# Substitutions in a nanobody designed against a Geminicoccus putative quinol monooxygenase

The target is a putative quinol monooxygenase from Geminicoccus.

Target sequence: MITITAIIRAKPGHEEEVHQALLLSGSEGSAHEPGTLGYHVGRAVEDPAVFTTYERFASRQAMDLHNATTGKRFFDAVGHLLDGAPTFAVCEEIWVK

Starting nanobody, numbered sequentially along the chain: QVQLQESGGGLVQAGGSLRLSCAASERAFRLVAMGWFRQAPGREREFLAQIIVIYGLTYYAESVKDRTTISRDNAKNTVYLEMNNLNADDTGIYFCAASGISSGQSPSAFDYWGQGTQVTVSS

Here is the predicted structure of the unmutated complex.
């Protein structure tokens, strides 16, 4: 099980565009990517410009497919609306409740 | 282990271009982020460019973005820096760096560093 944890900041005034793009990414992954096992999106309680994702993939190959398709579409659509580079980590999932 | 080796430095004429290579071990090339920095004499390391490996996303320092390209060759495990229209202020040691997480563009955001390659711009 491979995961991506991300922190993404929208530029001022573009928060809702980034919000909607993240929701689309989650719905596309769920609908079209059988190896994308989870796509969880959060929004920082105290900072409406900040979003997090927790993405779960069956394998590295499944992650690479997601990144090359749904991930690329996300960055093509709203990458220029992000305030700096997103923070990312690629991990093995150690424990899940 | 993670290993990074820069090459392609040397003497360049003002107005000319440079193309640096960073040969990465397989483990280094699989890391999340790779970048290029430079250090002029008496100065701190300066961010130039970054590639977020898993998406191929590129980011550039504002001061050089109009004349700089970072790219990646997956077949050769190599990251490149191209910079055009060089001037004396571009003289320095150029470093390849890599990180297991993408956490920013400062030197402290990168955990692994090459030895550096000297670039000298003459007028």
């Amino acid at each position: 099980m491979i995961t991506i944890t991300a922190i993404i900041r929208a530029k001022p005034g573009h928060e809702e565009e980034v919000h909607q793009a993240l929701l689309l990414s989650g719905s596309e992954g769920s609908a079209h990517e059988p190896g994308t096992l989870g796509y969880h999106v959060g929004r920082a309680v105290e900072d409406p410009a900040v979003f997090t994702t927790y993405e779960r993939f069956a394998s590295r190959q499944a992650m690479d497919l997601h990144n090359a398709t749904t991930g690329k579409r996300f960055f093509d659509a709203v990458g220029h609306l992000l305030d700096g580079a997103p923070t990312f980590a690629v991990c093995e999932e150690i424990w899940v409740k | 282990q993670v290993q990074l080796q820069e090459s392609g430095g040397g003497l360049v004429q003002a107005g000319g271009s440079l193309r640096l290579s960073c040969a990465a071990s397989e483990r280094a090339f699989r890391l999340v982020a790779m970048g290029w920095f430079r250090q002029a004499p008496g100065r701190e390391r300066e961010f130039l460019a970054q590639i977020i490996v898993i998406y191929g996303l590129t980011y550039y320092a504002e001061s050089v973005k109009d004349r700089t390209t970072i790219s990646r060759d997956n077949a050769k495990n190599t990251v490149y820096l191209e910079m055009n229209n060089l001037n004396a202020d571009d003289t320095g040691i150029y470093f390849c760096a890599a990180s297991g997480i993408s956490s920013g563009q400062s030197p402290s955001a990168f955990d692994y560093w090459g030895q550096g390659t000297q670039v000298t711009v003459s007028s």

Every structure and outcome described here is computed, and none is measured.

## Round 1: Tyr55Trp

Binder Tyr55, in CDR2, hydrogen-bonds to target Asn67 and lies against target Asn67, Phe75 and Phe88. In this binder, Tyr55Trp boosts predicted binding, and the variant becomes the current lead. Tryptophan keeps those contacts and adds target Pro86. Its larger ring probably covers more of this mostly nonpolar patch while still offering a hydrogen-bond donor.

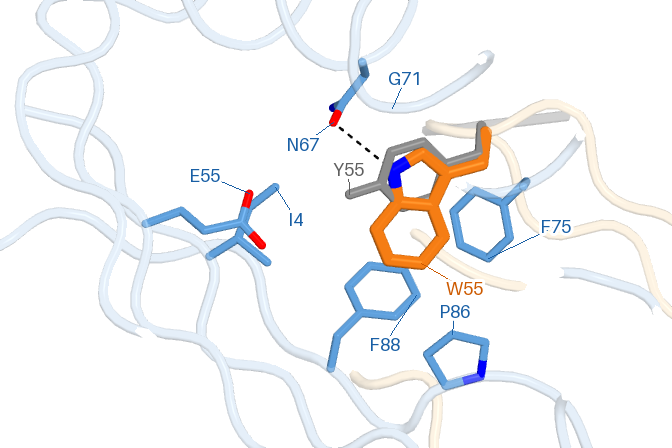
Tyr55Trp, with the old side chain gray, the new one orange, and target residues including Asn67, Phe75, Pro86 and Phe88 blue. Here and below, any dashes link polar atoms that lie close in one sampled model; the text goes by what most predictions agree on, which may be fewer bonds.

## Round 2: Val32Pro

Here Val32Pro is examined, at a CDR1 position touching target Phe88 and Val90. Predicted binding is essentially unaffected, so the current lead stays. Proline touches only Phe88, and binder Ser102 loses its hydrogen bond to the backbone of target Pro86. A stiffer loop may offset these losses.

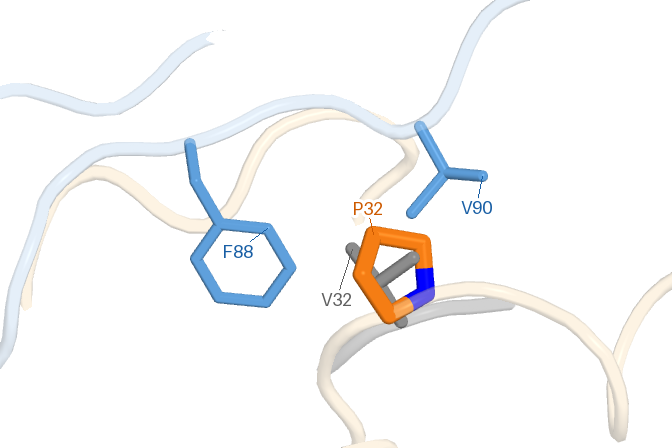
Val32Pro beside target Phe88 and Val90.

## Round 3: Tyr59Arg

Tyr59Arg replaces a CDR2 ring that rests on target Ala85. Relative to the current lead, the variant is predicted to bind far worse, and it is dropped. It has no reliable bound arrangement from which to read contacts. A flexible, charged side chain may be a poor partner for this small nonpolar residue.

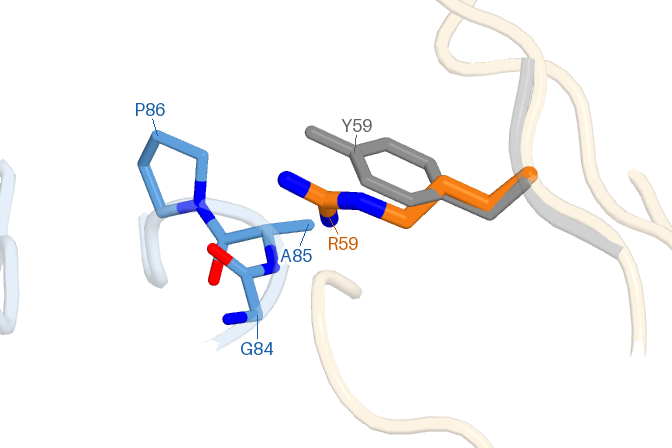
Tyr59Arg, overlaid on the earlier design's pose, with target Gly84, Ala85 and Pro86.

## Round 4: Ile52Phe + Trp55Gln + Ser102Tyr

Binder Ile52 and Trp55 in CDR2 and Ser102 in CDR3 all touch target Phe88. With the current lead as the baseline, Ile52Phe + Trp55Gln + Ser102Tyr sharply lowers predicted affinity and is discarded. The complex cannot be modelled with confidence. Removing the tryptophan ring or crowding Phe88 with new rings could each be responsible.

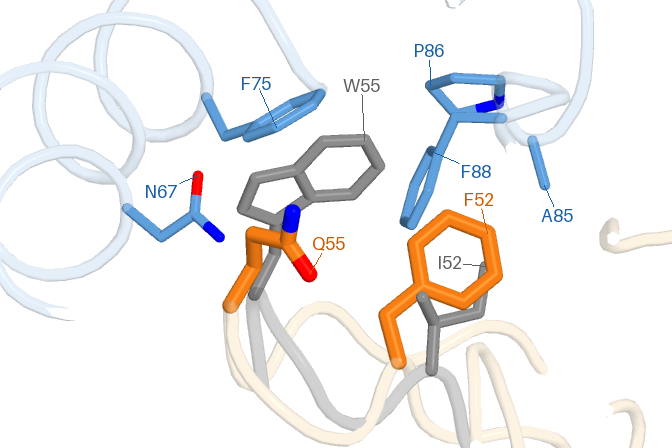
Trp55Gln and Ile52Phe with target Asn67, Phe75, Pro86 and Phe88.

## Round 5: Leu57Ile + Ser102Leu

Binder Leu57, in CDR2, contacts Phe75 on a target helix, while binder Ser102 hydrogen-bonds to the target backbone at Pro86 and Phe88. For predicted binding, Leu57Ile + Ser102Leu is strongly detrimental, and neither substitution is kept. No dependable pose emerges. Branching nearer the backbone at 57 or extra bulk at 102 may spoil the fit.

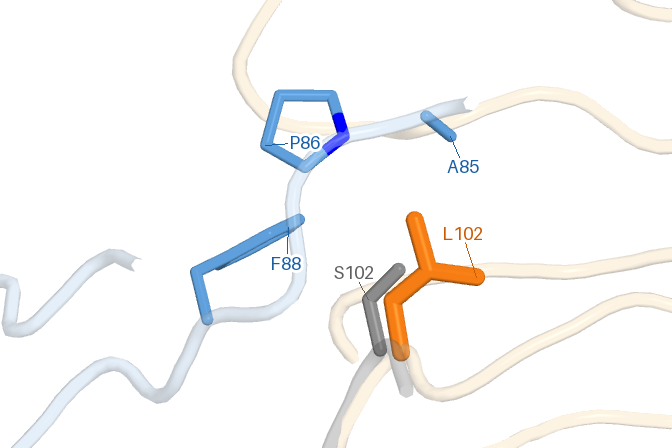
Ser102Leu near target Ala85, Pro86 and Phe88.

## Round 6: Ser102Gly

Ser102Gly removes the side chain that bonds to target Pro86 and leans on target Phe88. In this binder, it boosts computed binding and joins the current lead. Only the backbone-to-backbone hydrogen bond with Phe88 remains, so the contacts do not explain the gain. Glycine may let CDR3 settle more easily against the target strand.

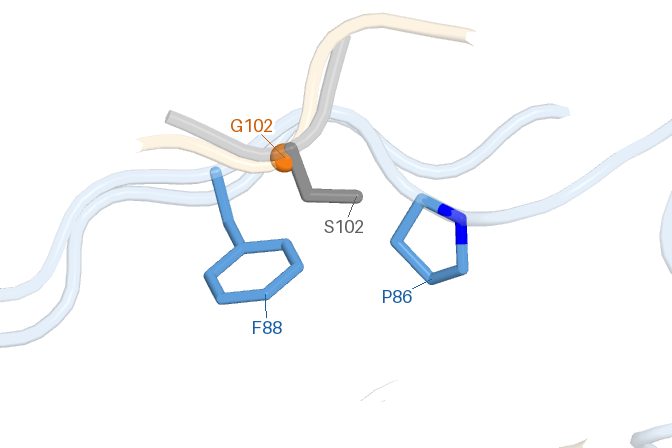
Ser102Gly with target Pro86 and Phe88.

## Round 7: Trp55Phe + Gly102Ser + Gly104Ser

Here Trp55Phe + Gly102Ser + Gly104Ser is examined. In the binder, Trp55 hydrogen-bonds to target Asn67, Gly102 pairs with the backbone of target Phe88, and Gly104 has no lasting contact. Predicted binding is greatly diminished, and the current lead stands.

Phe55 gives up the Asn67 bond and the contact with target Pro86. Ser102 bonds to the Pro86 backbone in place of Phe88, and Ser104 stays unengaged. Binder Ile54 and Ile101 also lose target Val90 and Ala89, respectively. The cost may be spread across these losses.

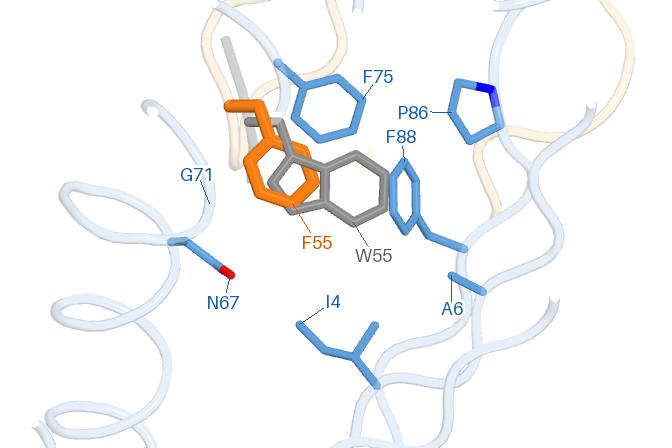
Trp55Phe among target Asn67, Phe75, Pro86 and Phe88.

## Round 8: Ser103Thr

Binder Ser103, in CDR3, only grazes target Thr87. Relative to the current lead, Ser103Thr is expected to bind worse and is set aside. Threonine makes the same marginal contact, which leaves the loss unexplained, although its branching might alter the loop's preferred shape.

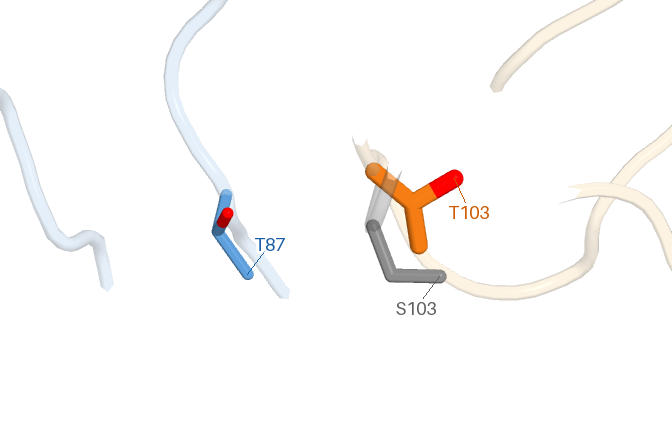
Ser103Thr next to target Thr87.

## Round 9: Ile54Phe + Ser103Thr

Binder Ile54, in CDR2, sits against target Phe88 and Val90, and binder Ser103 brushes target Thr87. With the current lead as the baseline, Ile54Phe + Ser103Thr greatly lowers modelled affinity and is not retained. The binder's placement becomes uncertain. Thr103 is unfavorable alone, and the larger ring at 54 may lack room among its present neighbors.

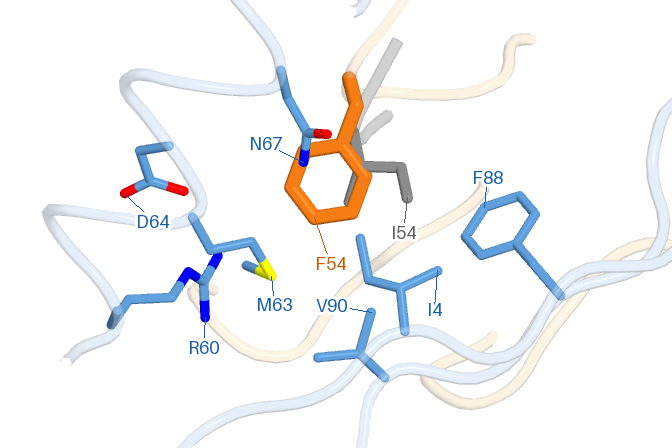
Ile54Phe with target Met63, Asn67, Phe88 and Val90.

## Round 10: Gln50Ile + Tyr59His + Gly102Tyr

In CDR2, Gln50 skims target Ala85 and Tyr59 rests on it, while CDR3 Gly102 bonds to the backbone of target Phe88. For predicted binding, Gln50Ile + Tyr59His + Gly102Tyr is highly detrimental, leaving the current lead unchanged. There is no trustworthy complex to inspect. Losing Tyr59 is a plausible cause given round 3, as is bulk at 102, but neither is isolated here.

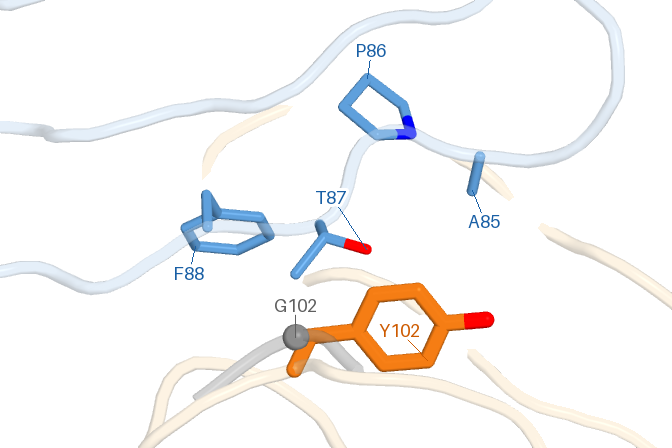
Gly102Tyr alongside target Ala85, Pro86, Thr87 and Phe88.

## Round 11: Val32Pro + Ile54Phe + Ser108Glu

Binder Val32 now touches target Phe88, Ile54 touches target Phe88 and Val90, and Ser108 in CDR3 has no stable contact. In this binder, Val32Pro + Ile54Phe + Ser108Glu boosts predicted binding, and all three enter the current lead.

Phe54 keeps both contacts and reaches target Met63 and Asn67, bridging strand and helix. Pro32 stays on Phe88, and Glu108 remains unengaged. Binder Trp55 gains target Gly71, and binder Leu57 gains target Pro86. The backbone bond to Phe88 shifts from binder Gly102 to Ile101, which leaves target Ala89. The wider packing probably helps, though the contrast with round 9 suggests that Phe54 depends on its accompanying residues.

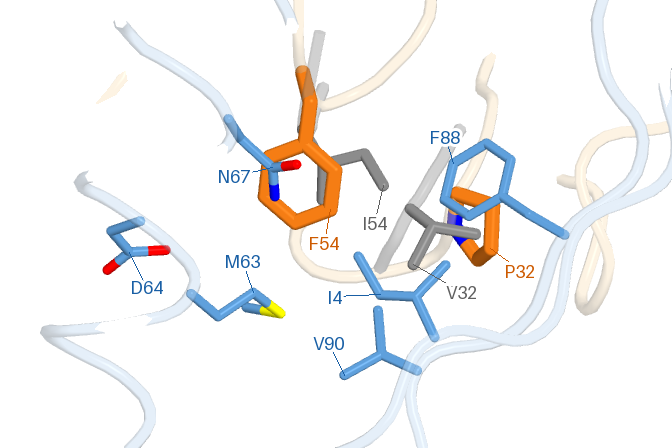
Ile54Phe and Val32Pro with target Met63, Asn67, Phe88 and Val90.

## Round 12: Pro32Ile

Here Pro32Ile is examined, replacing the proline that lies on target Phe88. Computed binding is severely diminished, so proline stays. The variant finds no convincing pose. Valine and proline are interchangeable in round 2, but with Phe54 present a branched residue at 32 may crowd the site, which would also fit round 9.

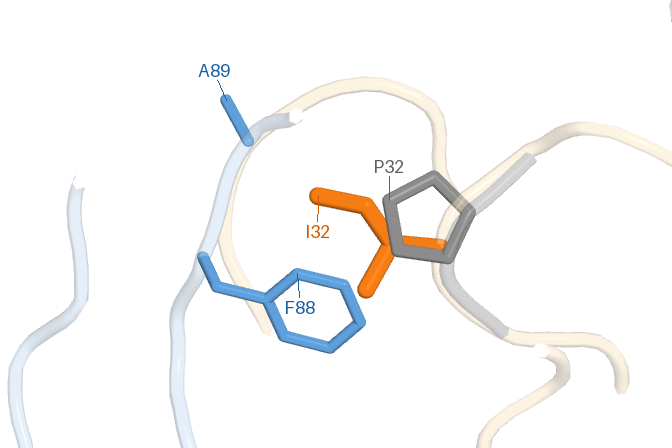
Pro32Ile, overlaid on the earlier design's pose, with target Phe88 and Ala89.

## Round 13: Arg30Gln + Gly102Val

Binder Arg30, in CDR1, sits near the like-charged target Arg60, and binder Gly102 now only grazes target Pro86, Thr87 and Phe88. Relative to the current lead, Arg30Gln + Gly102Val is predicted to bind better, and both are carried forward.

Gln30 makes no persistent contact. Val102 presses against Phe88 and takes back the backbone bond from binder Ile101, which returns to target Ala89. Binder Ile52 gains target Pro86. Relief of charge repulsion and compact nonpolar packing may both contribute.

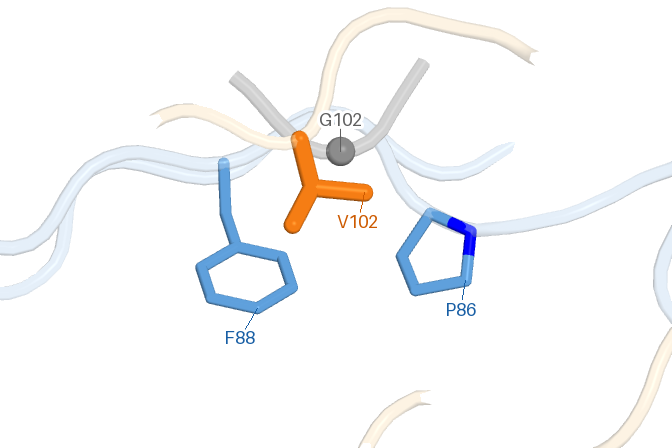
Gly102Val beside target Pro86 and Phe88.

## Round 14: Phe54Leu + Trp55Leu + Ser103Tyr

Binder Phe54 and Trp55 together cover target Met63, Asn67, Gly71, Phe75, Phe88 and Val90, while binder Ser103 brushes target Thr87. With the current lead as the baseline, Phe54Leu + Trp55Leu + Ser103Tyr lowers predicted affinity and is dropped.

Leu54 retains Met63 and Phe88 and bonds to Asn67 through its backbone, while Leu55 retains only Phe75 and Phe88. Tyr103 remains marginal. Binder Ile52 loses target Pro86, and binder Tyr59 loses target Gly84. The leucines probably fill less of the surface than the rings do.

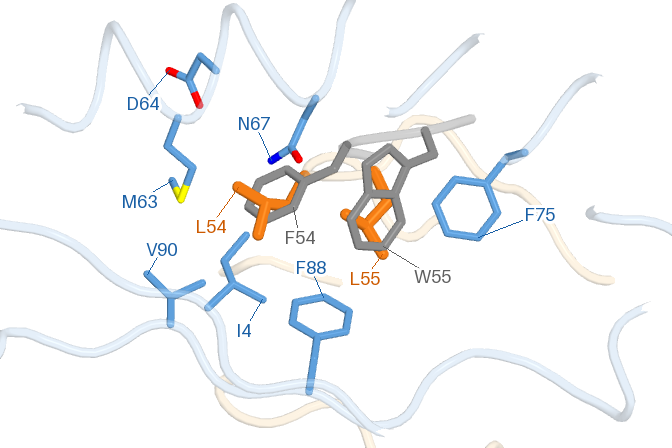
Phe54Leu and Trp55Leu with target Met63, Asn67, Phe75, Phe88 and Val90.

## Round 15: Pro32Gly + Tyr59Glu

Binder Pro32 contacts target Phe88, and binder Tyr59 covers target Gly84 and Ala85. For modelled binding, Pro32Gly + Tyr59Glu is very detrimental, and the current lead holds.

Gly32 scarcely reaches Phe88. Glu59 touches only Ala85 and hydrogen-bonds to its backbone, and binder Ser103 gains hydrogen bonds and packing with Phe88. However, binder Ile52 and Leu57 lose target Pro86, and binder Trp55 loses target Gly71. The new hydrogen bonds apparently cannot make up for lost packing and a possibly looser CDR1.

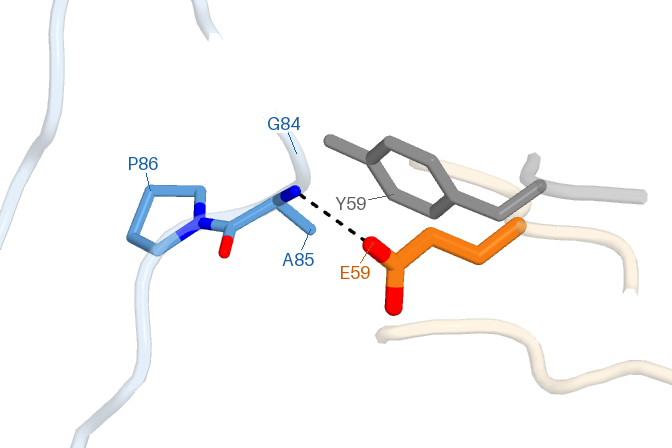
Tyr59Glu with target Gly84, Ala85 and Pro86.

## Round 16: Trp55Tyr

Binder Trp55 hydrogen-bonds to target Asn67 and contacts target Asn67, Gly71, Phe75 and Phe88. In this binder, Trp55Tyr greatly reduces predicted binding and is not adopted. Tyrosine keeps the packing partners but lacks the hydrogen bond, and binder Tyr59 loses target Gly84. Since tyrosine does make that bond in the starting design, the present geometry probably suits tryptophan's donor better.

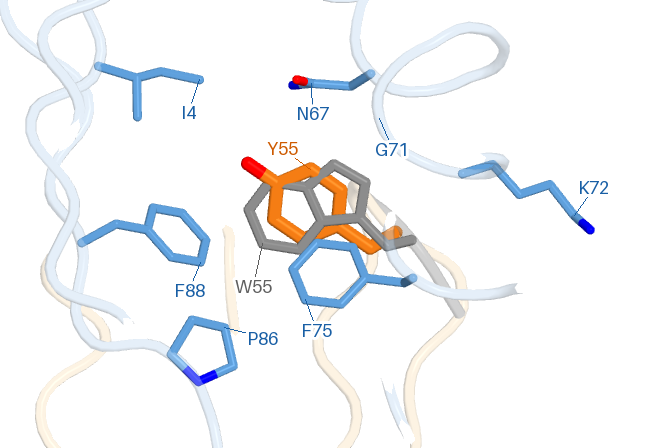
Trp55Tyr among target Asn67, Gly71, Phe75 and Phe88.

## Round 17: Tyr59Ile

Here Tyr59Ile is examined, removing the ring over target Gly84 and Ala85. Predicted binding is sharply diminished, and tyrosine is kept. Isoleucine reaches only Ala85, and binder Ile52 and Leu57 both lose target Pro86. Nonpolar character alone seems insufficient, perhaps because a flat ring lies better along this target loop.

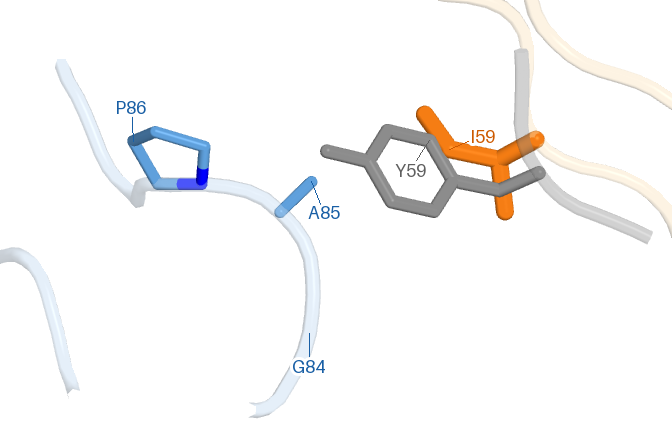
Tyr59Ile beside target Gly84, Ala85 and Pro86.

## Final design: Arg30Gln + Val32Pro + Ile54Phe + Tyr55Trp + Ser102Val + Ser108Glu

The best design is the one from round 13. It is predicted to bind far better than the starting nanobody, and its interface is modelled with confidence.

Final sequence: QVQLQESGGGLVQAGGSLRLSCAASERAFQLPAMGWFRQAPGREREFLAQIIVFWGLTYYAESVKDRTTISRDNAKNTVYLEMNNLNADDTGIYFCAASGIVSGQSPEAFDYWGQGTQVTVSS

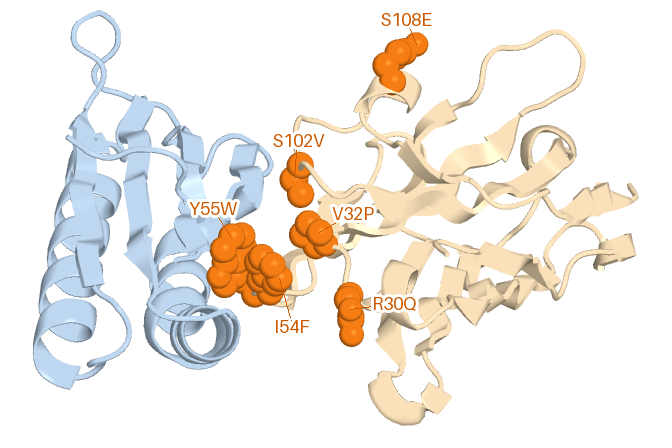
The whole final complex, with the target pale blue, the binder pale orange, and side chains that differ from the start as orange spheres.

## What this target wants from a binder

The predictions favor a largely nonpolar surface centered on target Phe88, which binder positions 32, 52, 54, 55 and 102 all touch. The clearest preferences are in CDR2. Position 55 favors tryptophan, which combines broad packing with a hydrogen bond to target Asn67, and position 59 favors tyrosine over target Gly84 and Ala85. Phenylalanine at 54 spans the target's helix and strand, though it succeeds only in designs with proline at 32. Binder Ile52, Leu57 and Ile101 add aliphatic packing around target Phe75, Pro86 and Ala89.

In CDR3, the predictions favor a compact residue at 102, glycine or valine, and a backbone hydrogen bond to target Phe88. A neutral residue at binder position 30 may help near target Arg60, while binder Glu108 has no demonstrated role.

The predictions disfavor replacing Trp55 or Tyr59, and placing isoleucine at 32 or threonine at 103. Leucine and tyrosine at 102 also look risky, although they appear only alongside other substitutions. Extra hydrogen bonds are not favored when they come at the expense of the surrounding packing.